A nanobody against the strand face of a Streptomyces acyl-CoA thioester hydrolase

A surface made of β-strands and small side chains gives a binder little to grip. At this site on a Streptomyces acyl-CoA thioester hydrolase, a patch of alanines lay among acidic residues, a histidine and polar loops. The chemical problem was to cover the nonpolar patch while satisfying the charges and backbone groups around it. All structures and binding effects described here were predicted by computation, and none was measured.

Target sequence: MRVRVPFSDVDMHGHVHNGVYFSYVETALNTFLREAGLSGSFDPQRNDVVYHVRRTEFVYHSPAGFEDLLDVTPHVSRVGTKSLTFAAAVTRAEDGRPVADAEVVWVCVDRRSGRTTPVPGPTRAALASAAAERLAPAPEDG

Starting nanobody: QVQLQESGGGLVQAGGSLRLSCAASGNTYSLFRMGWYRQAPGKEREFVAAIIYTGTASYADSVKGRFTISRDNAKNTVYLQMNSLKPEDTAVYYCASFMLKYWGQGTQVTVSS

Predicted structure:
């Protein structure tokens, strides 16, 4: 997912406020799931389970500013029994410079009881397949 | 658990080349974004290069055009090809995993004039 940083996302020092990166990552995750055909599996209106964010962690490498083009690259890093872990890299599109790294943990929760519950089998299988397909070969040495 | 081990450091004359390797053991999650950092005596550790699983690479301005980062997913290994080395490149070079959670022990690179 590519985003051009709007004026509203920067603070008075011209840098994207660190909390805004959570919105970029969340949008990229939703886009990733949609493109993988998984929007239905994560729709709380269509399922007996819902997913809640349990933890988000960011490492900030460099600032980004107004009109910068950022690439937000999501990845499924682990499919646990009752949880999903996603990774996302935020980079400058121009030169690939690292801006932020994110790790997001979702827990699978039974909609009615509110208790944690296993990730449904079809969802697990689809995410495991998507994780394997996104590993790219190393580029050749120049 | 992820363990990272650097190799390939050494002494080289200015203008020479070295290739560093970082072998990762553990799950493939550690290879999502891998990076190289360096620390010269009396200086803070600085970013050198990073590569994400898609193959997209980035470099610090001071090494751009001279250094190339690459990865071999089959071997869980990341490489740093360092060409046209300068005395300013003298440092301990560290490999770091995604989120900077795990670091290698470092490998010394010394560039003599």
């Amino acid at each position: 997912m590519r985003v051009r940083v709007p004026f509203s996302d920067v603070d008075m020092h011209g840098h994207v406020h660190n909390g805004v990166y959570f919105s970029y990552v969340e949008t990229a995750l939703n886009t990733f799931l949609r493109e993988a055909g998984l929007s239905g599996s994560f729709d709380p209106q269509r399922n007996d389970v819902v997913y809640h964010v349990r933890r988000t962690e960011f490492v900030y490498h460099s600032p980004a500013g107004f009109e910068d083009l950022l690439d937000v690259t999501p990845h499924v890093s682990r499919v646990g029994t009752k949880s999903l872990t996603f990774a996302a890299a935020v980079t400058r599109a121009e030169d690939g410079r690292p801006v932020a790294d994110a790790e997001v943990v979702w827990v699978c929760v039974d909609r009615r009881s509110g208790r944690t519950t296993p990730v449904p089998g079809p969802t697990r299988a689809a995410l495991a397949s998507a994780a394997a397909e996104r590993l790219a070969p190393a580029p050749e040495d120049g | 658990q992820v363990q990272l081990q650097e190799s390939g450091g050494g002494l080289v004359q200015a203008g020479g080349s070295l290739r560093l390797s970082c072998a990762a053991s553990g799950n493939t999650y550690s290879l999502f974004r891998m990076g190289w950092y360096r620390q010269a005596p009396g200086k803070e550790r600085e970013f050198v290069a990073a590569i994400i699983y898609t193959g997209t690479a980035s470099y610090a301005d001071s090494v751009k055009g001279r250094f190339t980062i690459s990865r071999d997913n089959a071997k869980n290994t990341v490489y740093l090809q360092m060409n046209s080395l300068k005395p300013e490149d003298t440092a301990v070079y560290y490999c770091a995993s995604f989120m900077l959670k795990y670091w290698g022990q470092g490998t010394q690179v010394t560039v003599s004039s």

Residues are numbered sequentially along each chain, without an antibody numbering scheme. At the start, binder Phe32 in CDR1 and Phe98 in CDR3 covered the alanines, Arg33 and Lys101 paired with target carboxylates, and CDR2 reached the flanking loops. Each variant was compared with the parent sequence, the best design up to that point, and its mutations were kept only if it scored higher.

The variant with Y53W and S58R, both in CDR2, scored far below the parent sequence. Binder Tyr53 had rested against target Arg134 and Leu135, while Ser58 had hydrogen-bonded to the backbone of target Gly96. The variant could not be placed reliably, so repulsion between its new arginine and target Arg97 was only a possibility.

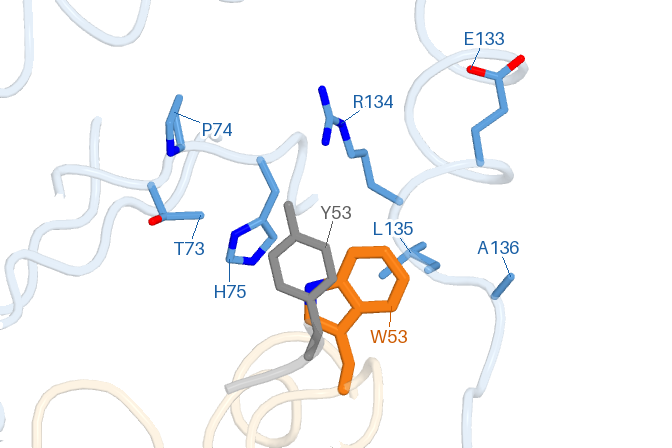
Y53W is shown with the old side chain in gray, the new one in orange and target residues, including Arg134 and Leu135, in blue. Dashes in these pictures mark polar contacts in a single prediction; a bond that most other predictions lack is treated as absent in the text.

Pairing T54L with S58H in CDR2 gave a variant that scored below the parent sequence. Binder Thr54 had made no steady contact, whereas replacing Ser58 removed a hydroxyl beside target Gly96. No dependable model emerged to show which mutation mattered.

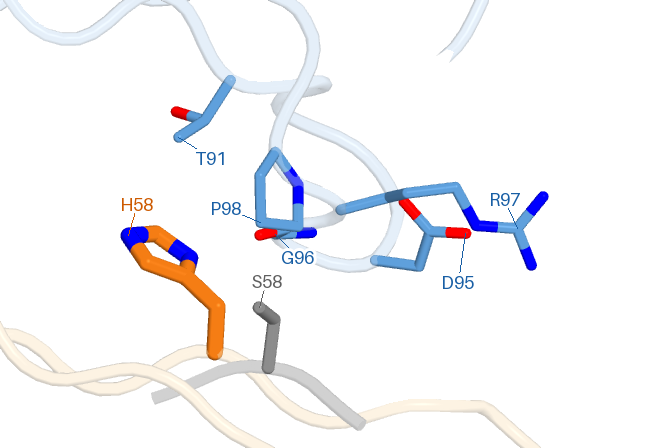
S58H is shown beside target Asp95, Gly96, Arg97 and Pro98.

With F32W and R33L in CDR1, the nanobody scored far below the parent sequence. Binder Phe32 had covered target His75 and Ala87 through Ala89, and Arg33 had formed a salt bridge with target Asp101. Leucine cannot supply that charge, and tryptophan may have been too bulky, although the new binding geometry was uncertain.

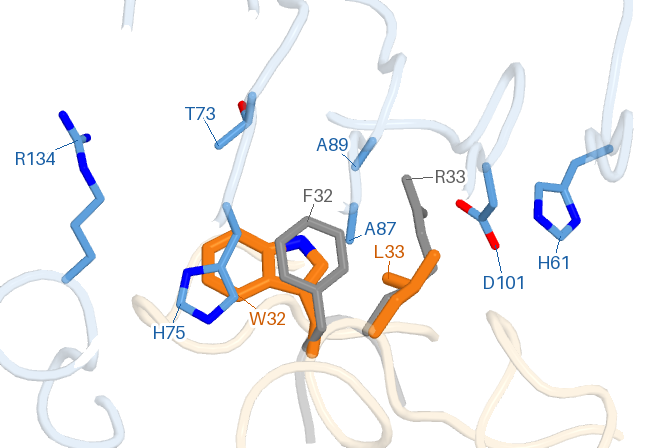
F32W and R33L are laid onto the earlier design's pose, near target His75, Ala87, Ala89 and Asp101.

Y53Q in CDR2 and M99K in CDR3 together scored far below the parent sequence. Binder Met99 had lain across two target strands, touching Glu57 through Val59 and Asp101 through Glu103. Lysine might seem suited to such acidic neighbors, but burying a charge costs hydration. Without a reliable pose, that possible cost could not be separated from the loss of the binder's Tyr53 ring.

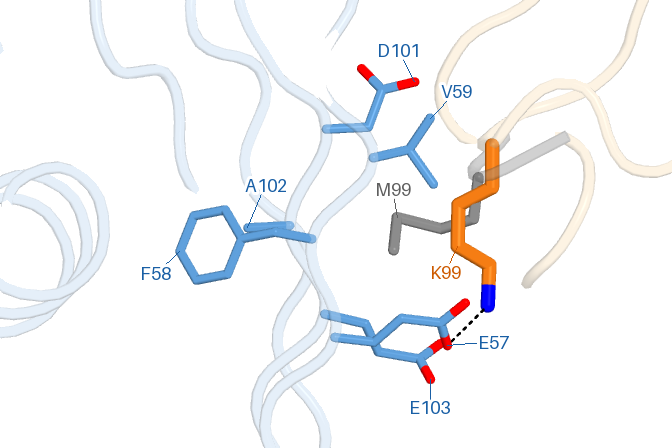
M99K is shown among target Glu57, Val59, Asp101 and Glu103.

A variant carrying T54L in CDR2 and K101E in CDR3 scored far below the parent sequence. Binder Lys101 had formed salt bridges with target Glu57 and Glu103. Reversing its charge probably turned attraction into repulsion, though the complex could not be modelled with confidence.

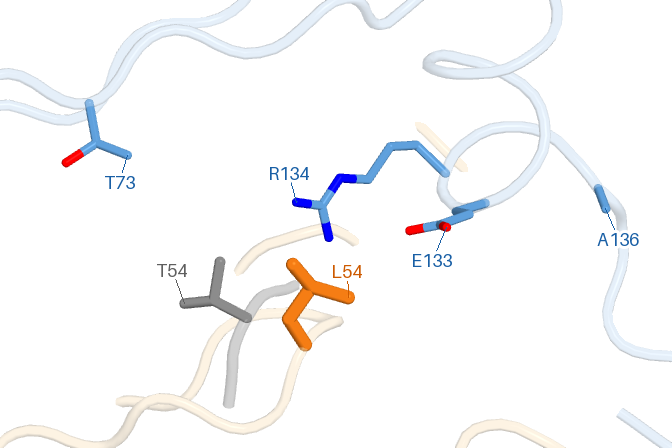
T54L is shown with target Thr73, Glu133, Arg134 and Ala136.

The combination of I51W in CDR2 with F98R and L100I in CDR3 scored far below the parent sequence. Binder Ile51 had lacked a steady partner, Phe98 had touched target Ala87, Asp101 and Ala102, and Leu100 had met target Val59 and His61. A charged arginine over the alanines was a plausible liability, but no trustworthy pose was available to support the idea.

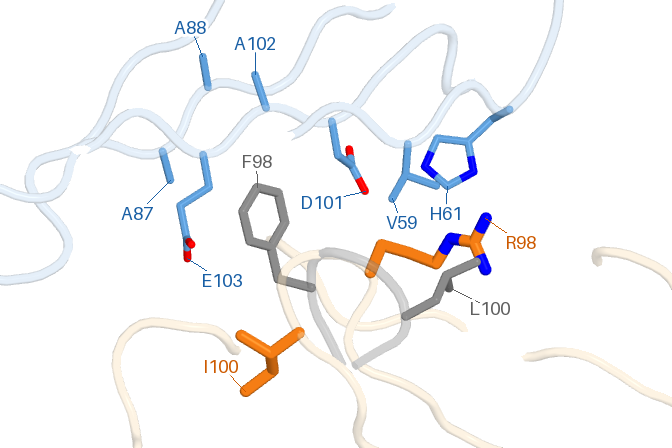
F98R and L100I are laid onto the earlier design's pose, near target Val59, His61, Ala87 and Ala102.

Y29D, Y53A and F98Y, one in each CDR, scored far below the parent sequence. Binder Tyr29 had leaned on target Ser77 and hydrogen-bonded to target Glu103, which an aspartate might repel. The other mutations removed a ring from beside target Arg134 and added a hydroxyl near the alanines. The variant's placement remained unresolved.

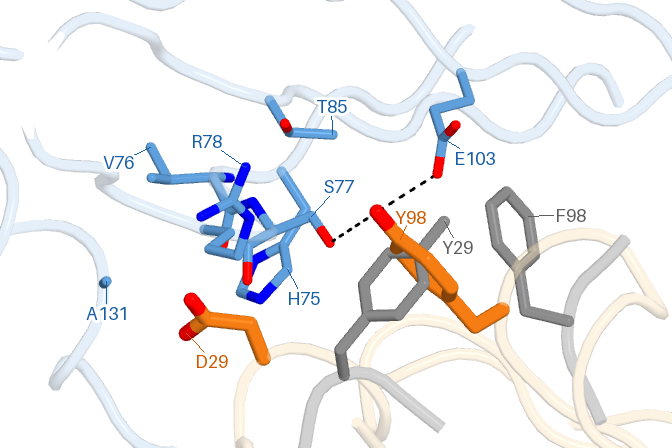
F98Y and Y29D are shown with target His75, Ser77, Arg78 and Glu103.

F32L in CDR1 with S58Y in CDR2 scored far above the parent sequence, and both were carried forward. Binder Leu32 kept the phenylalanine's contacts with target His75 and Ala87 through Ala89. Binder Tyr58 gave up the serine's hydrogen bond but spread along the target loop from Asp95 to Pro98. Elsewhere, binder Arg33 gained a hydrogen bond to the backbone of target Val90 and Phe98 reached target Ala89, while framework Phe47 left target Pro98. Broader loop coverage and an easier fit over the alanines may both have contributed.

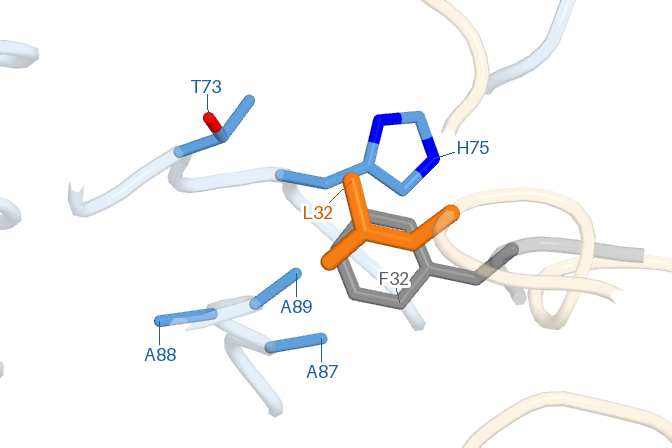
F32L is shown against target His75, Ala87, Ala88 and Ala89.

The variant with Y29L in CDR1 and I52T in CDR2 scored far below this new parent sequence. Binder Tyr29 had lain against target Ser77 and Arg78, but leucine only grazed Ser77. Binder position 52 touched the target lightly both before and after. Binder Leu32 also lost its contacts with the alanines, suggesting that smaller side chains at the edge had unsettled the center.

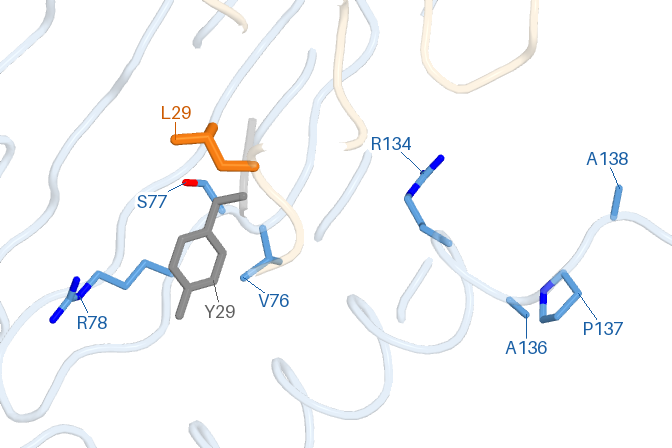
Y29L is shown near target Val76, Ser77 and Arg78.

Y29F and L32H, both in CDR1, scored below the parent sequence. Binder Phe29 retained target Ser77 but not Arg78, and His32 hydrogen-bonded to the backbone of target Thr73 while losing target Ala88. Binder Arg33 switched its hydrogen bond from target Val90 to His61, and Phe98 withdrew from target Ala88 and Ala89. The new polar contacts apparently did not repay the lost packing.

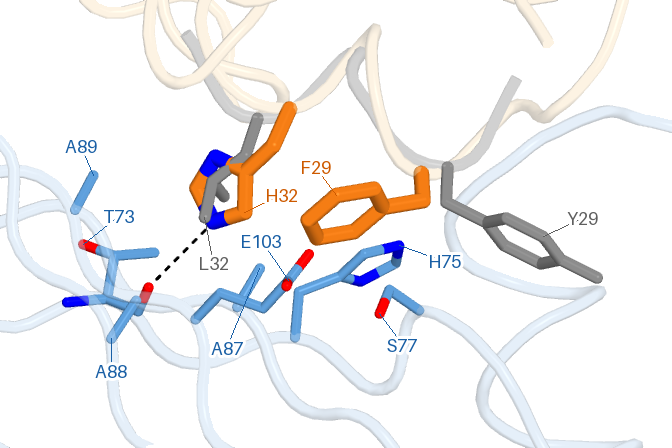
L32H and Y29F are shown with target Thr73, His75, Ser77 and Ala87 through Ala89.

With T28I and S30G in CDR1 and A50S in CDR2, the nanobody scored above the parent sequence and replaced it. Binder position 28 still had no steady contact, Gly30 now brushed target His75 and Ser77, and position 50 still grazed target Pro98. Binder Phe98 lost target Ala89, and Met99 lost a backbone hydrogen bond to target Asp101. These contacts did not explain the gain, though glycine may have let CDR1 settle more easily.

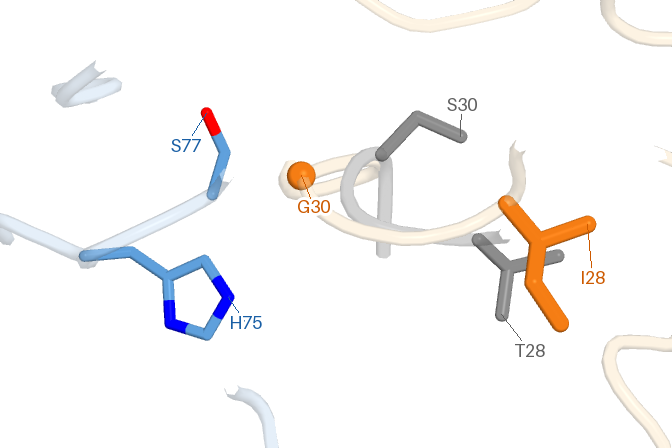
S30G and T28I are shown near target His75 and Ser77.

Y53R in CDR2 and L100S in CDR3 scored above the parent sequence and were retained. Binder Tyr53 had by then rested on target Thr73 and Arg134, whereas arginine lay against target His75 and hydrogen-bonded to the backbone of target Glu133. Binder Ser100 gave up the leucine's contacts with target Val59 and His61. Arginine's reach may have outweighed that loss, although serine could also have helped by being easier to leave in water.

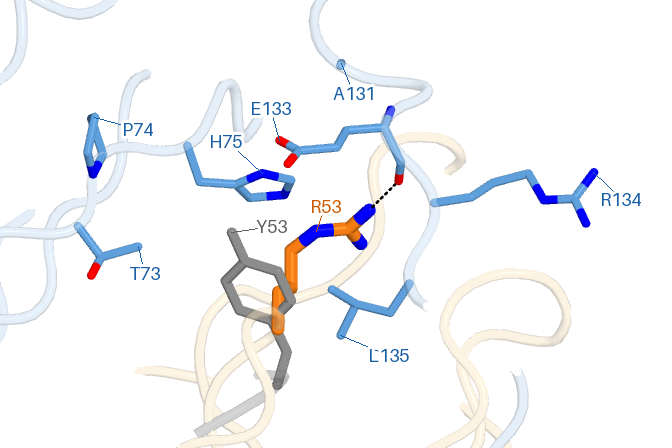
Y53R is shown with target Thr73, His75, Glu133 and Arg134.

A variant spanning the three CDRs with L32P, Y58S and M99L scored far below the parent sequence. Binder Pro32 reached only target His75 and Ala87, Ser58 kept only target Pro98, and Leu99 lost the target strand from Glu57 to Val59. Binder Tyr29 also lost a backbone hydrogen bond to target His75, and Phe98 left target Ala87. A new contact between binder Ile52 and target Ala89 seemed small compensation for such widespread thinning.

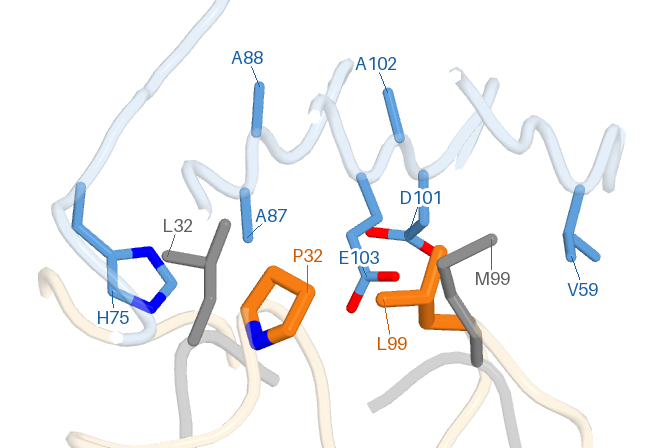
M99L and L32P are shown with target Val59, His75, Ala87 and Asp101 through Glu103.

The CDR2 mutations S50N and I52A scored far below the parent sequence. Binder Ser50 had only skimmed target Pro98, as Ile52 had target Thr73 and Ala89. Such light contacts did not account for the drop, and the variant had no dependable pose. These residues may have supported the shape of the binding surface.

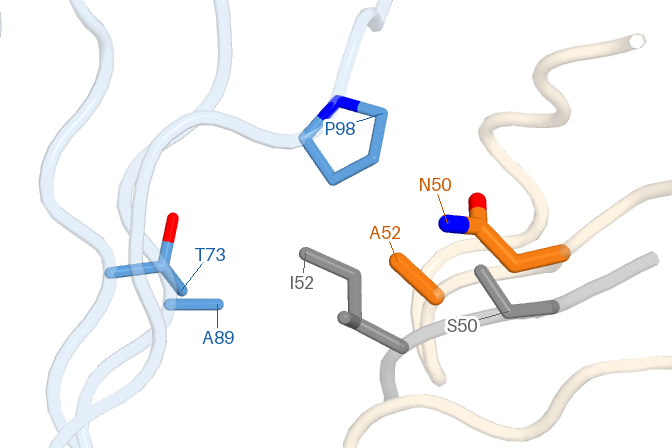
I52A and S50N are shown near target Thr73, Ala89 and Pro98.

N27K with G30H in CDR1 scored below the parent sequence. Binder Asn27 had hydrogen-bonded to the backbone of target Ser77, and the backbones of binder Tyr29 and Gly30 to target His75. All these bonds disappeared, leaving Lys27 without a steady partner and His30 just touching target Glu103. Binder Arg53 gained contact with target Leu135, but the broken network probably mattered more.

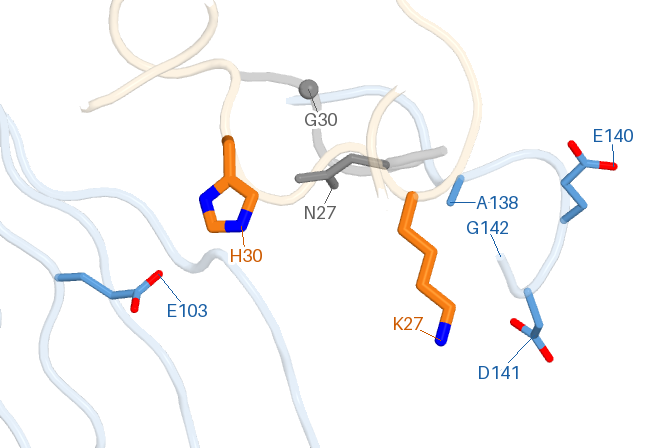
G30H and N27K are shown with the old binder laid onto the new pose, near target Glu103, Ala138 and Glu140.

The best design overall carried T28I, S30G, F32L, A50S, Y53R, S58Y and L100S. It scored far above the starting nanobody, and its interface was predicted with confidence.

Final nanobody: QVQLQESGGGLVQAGGSLRLSCAASGNIYGLLRMGWYRQAPGKEREFVASIIRTGTAYYADSVKGRFTISRDNAKNTVYLQMNSLKPEDTAVYYCASFMSKYWGQGTQVTVSS

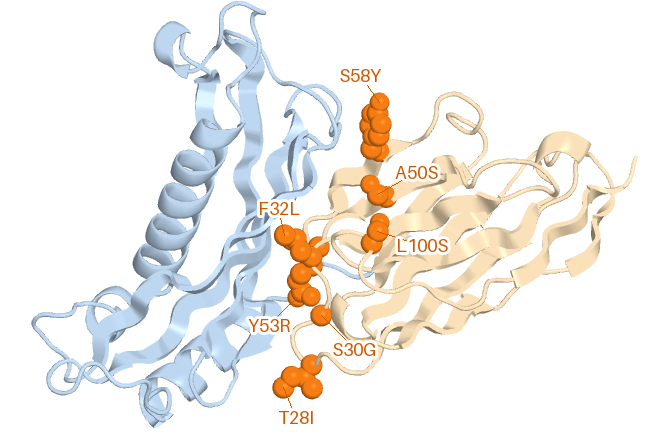
The final complex is shown with the target in pale blue, the binder in pale orange and the side chains that differ from the start as orange spheres.

The predictions favored a nonpolar center, with binder Leu32 and Phe98 over the target's alanines and a long, flexible Met99 spanning two strands. Beside it they favored positive charges, with binder Arg33 facing target Asp101 and binder Lys101 facing target Glu57 and Glu103. At the rim, the preferred binder placed Tyr58 along target Gly96 through Pro98, Tyr29 against target Val76 through Val79 and the helix residues Ala128 and Ala131, and Arg53 between target His75 and Glu133. Binder Asn27 and the backbone at Tyr29 and Gly30 supplied hydrogen bonds to target Ser77 and His75.

Because mutations always came in groups, the lessons for single positions remained inferences. On that footing, the predictions argued against charged or polar side chains in the nonpolar center, tryptophan or proline at binder position 32, loss of either salt-bridging residue, smaller side chains at positions 29 and 52, and crowding of the CDR1 backbone where it met the target.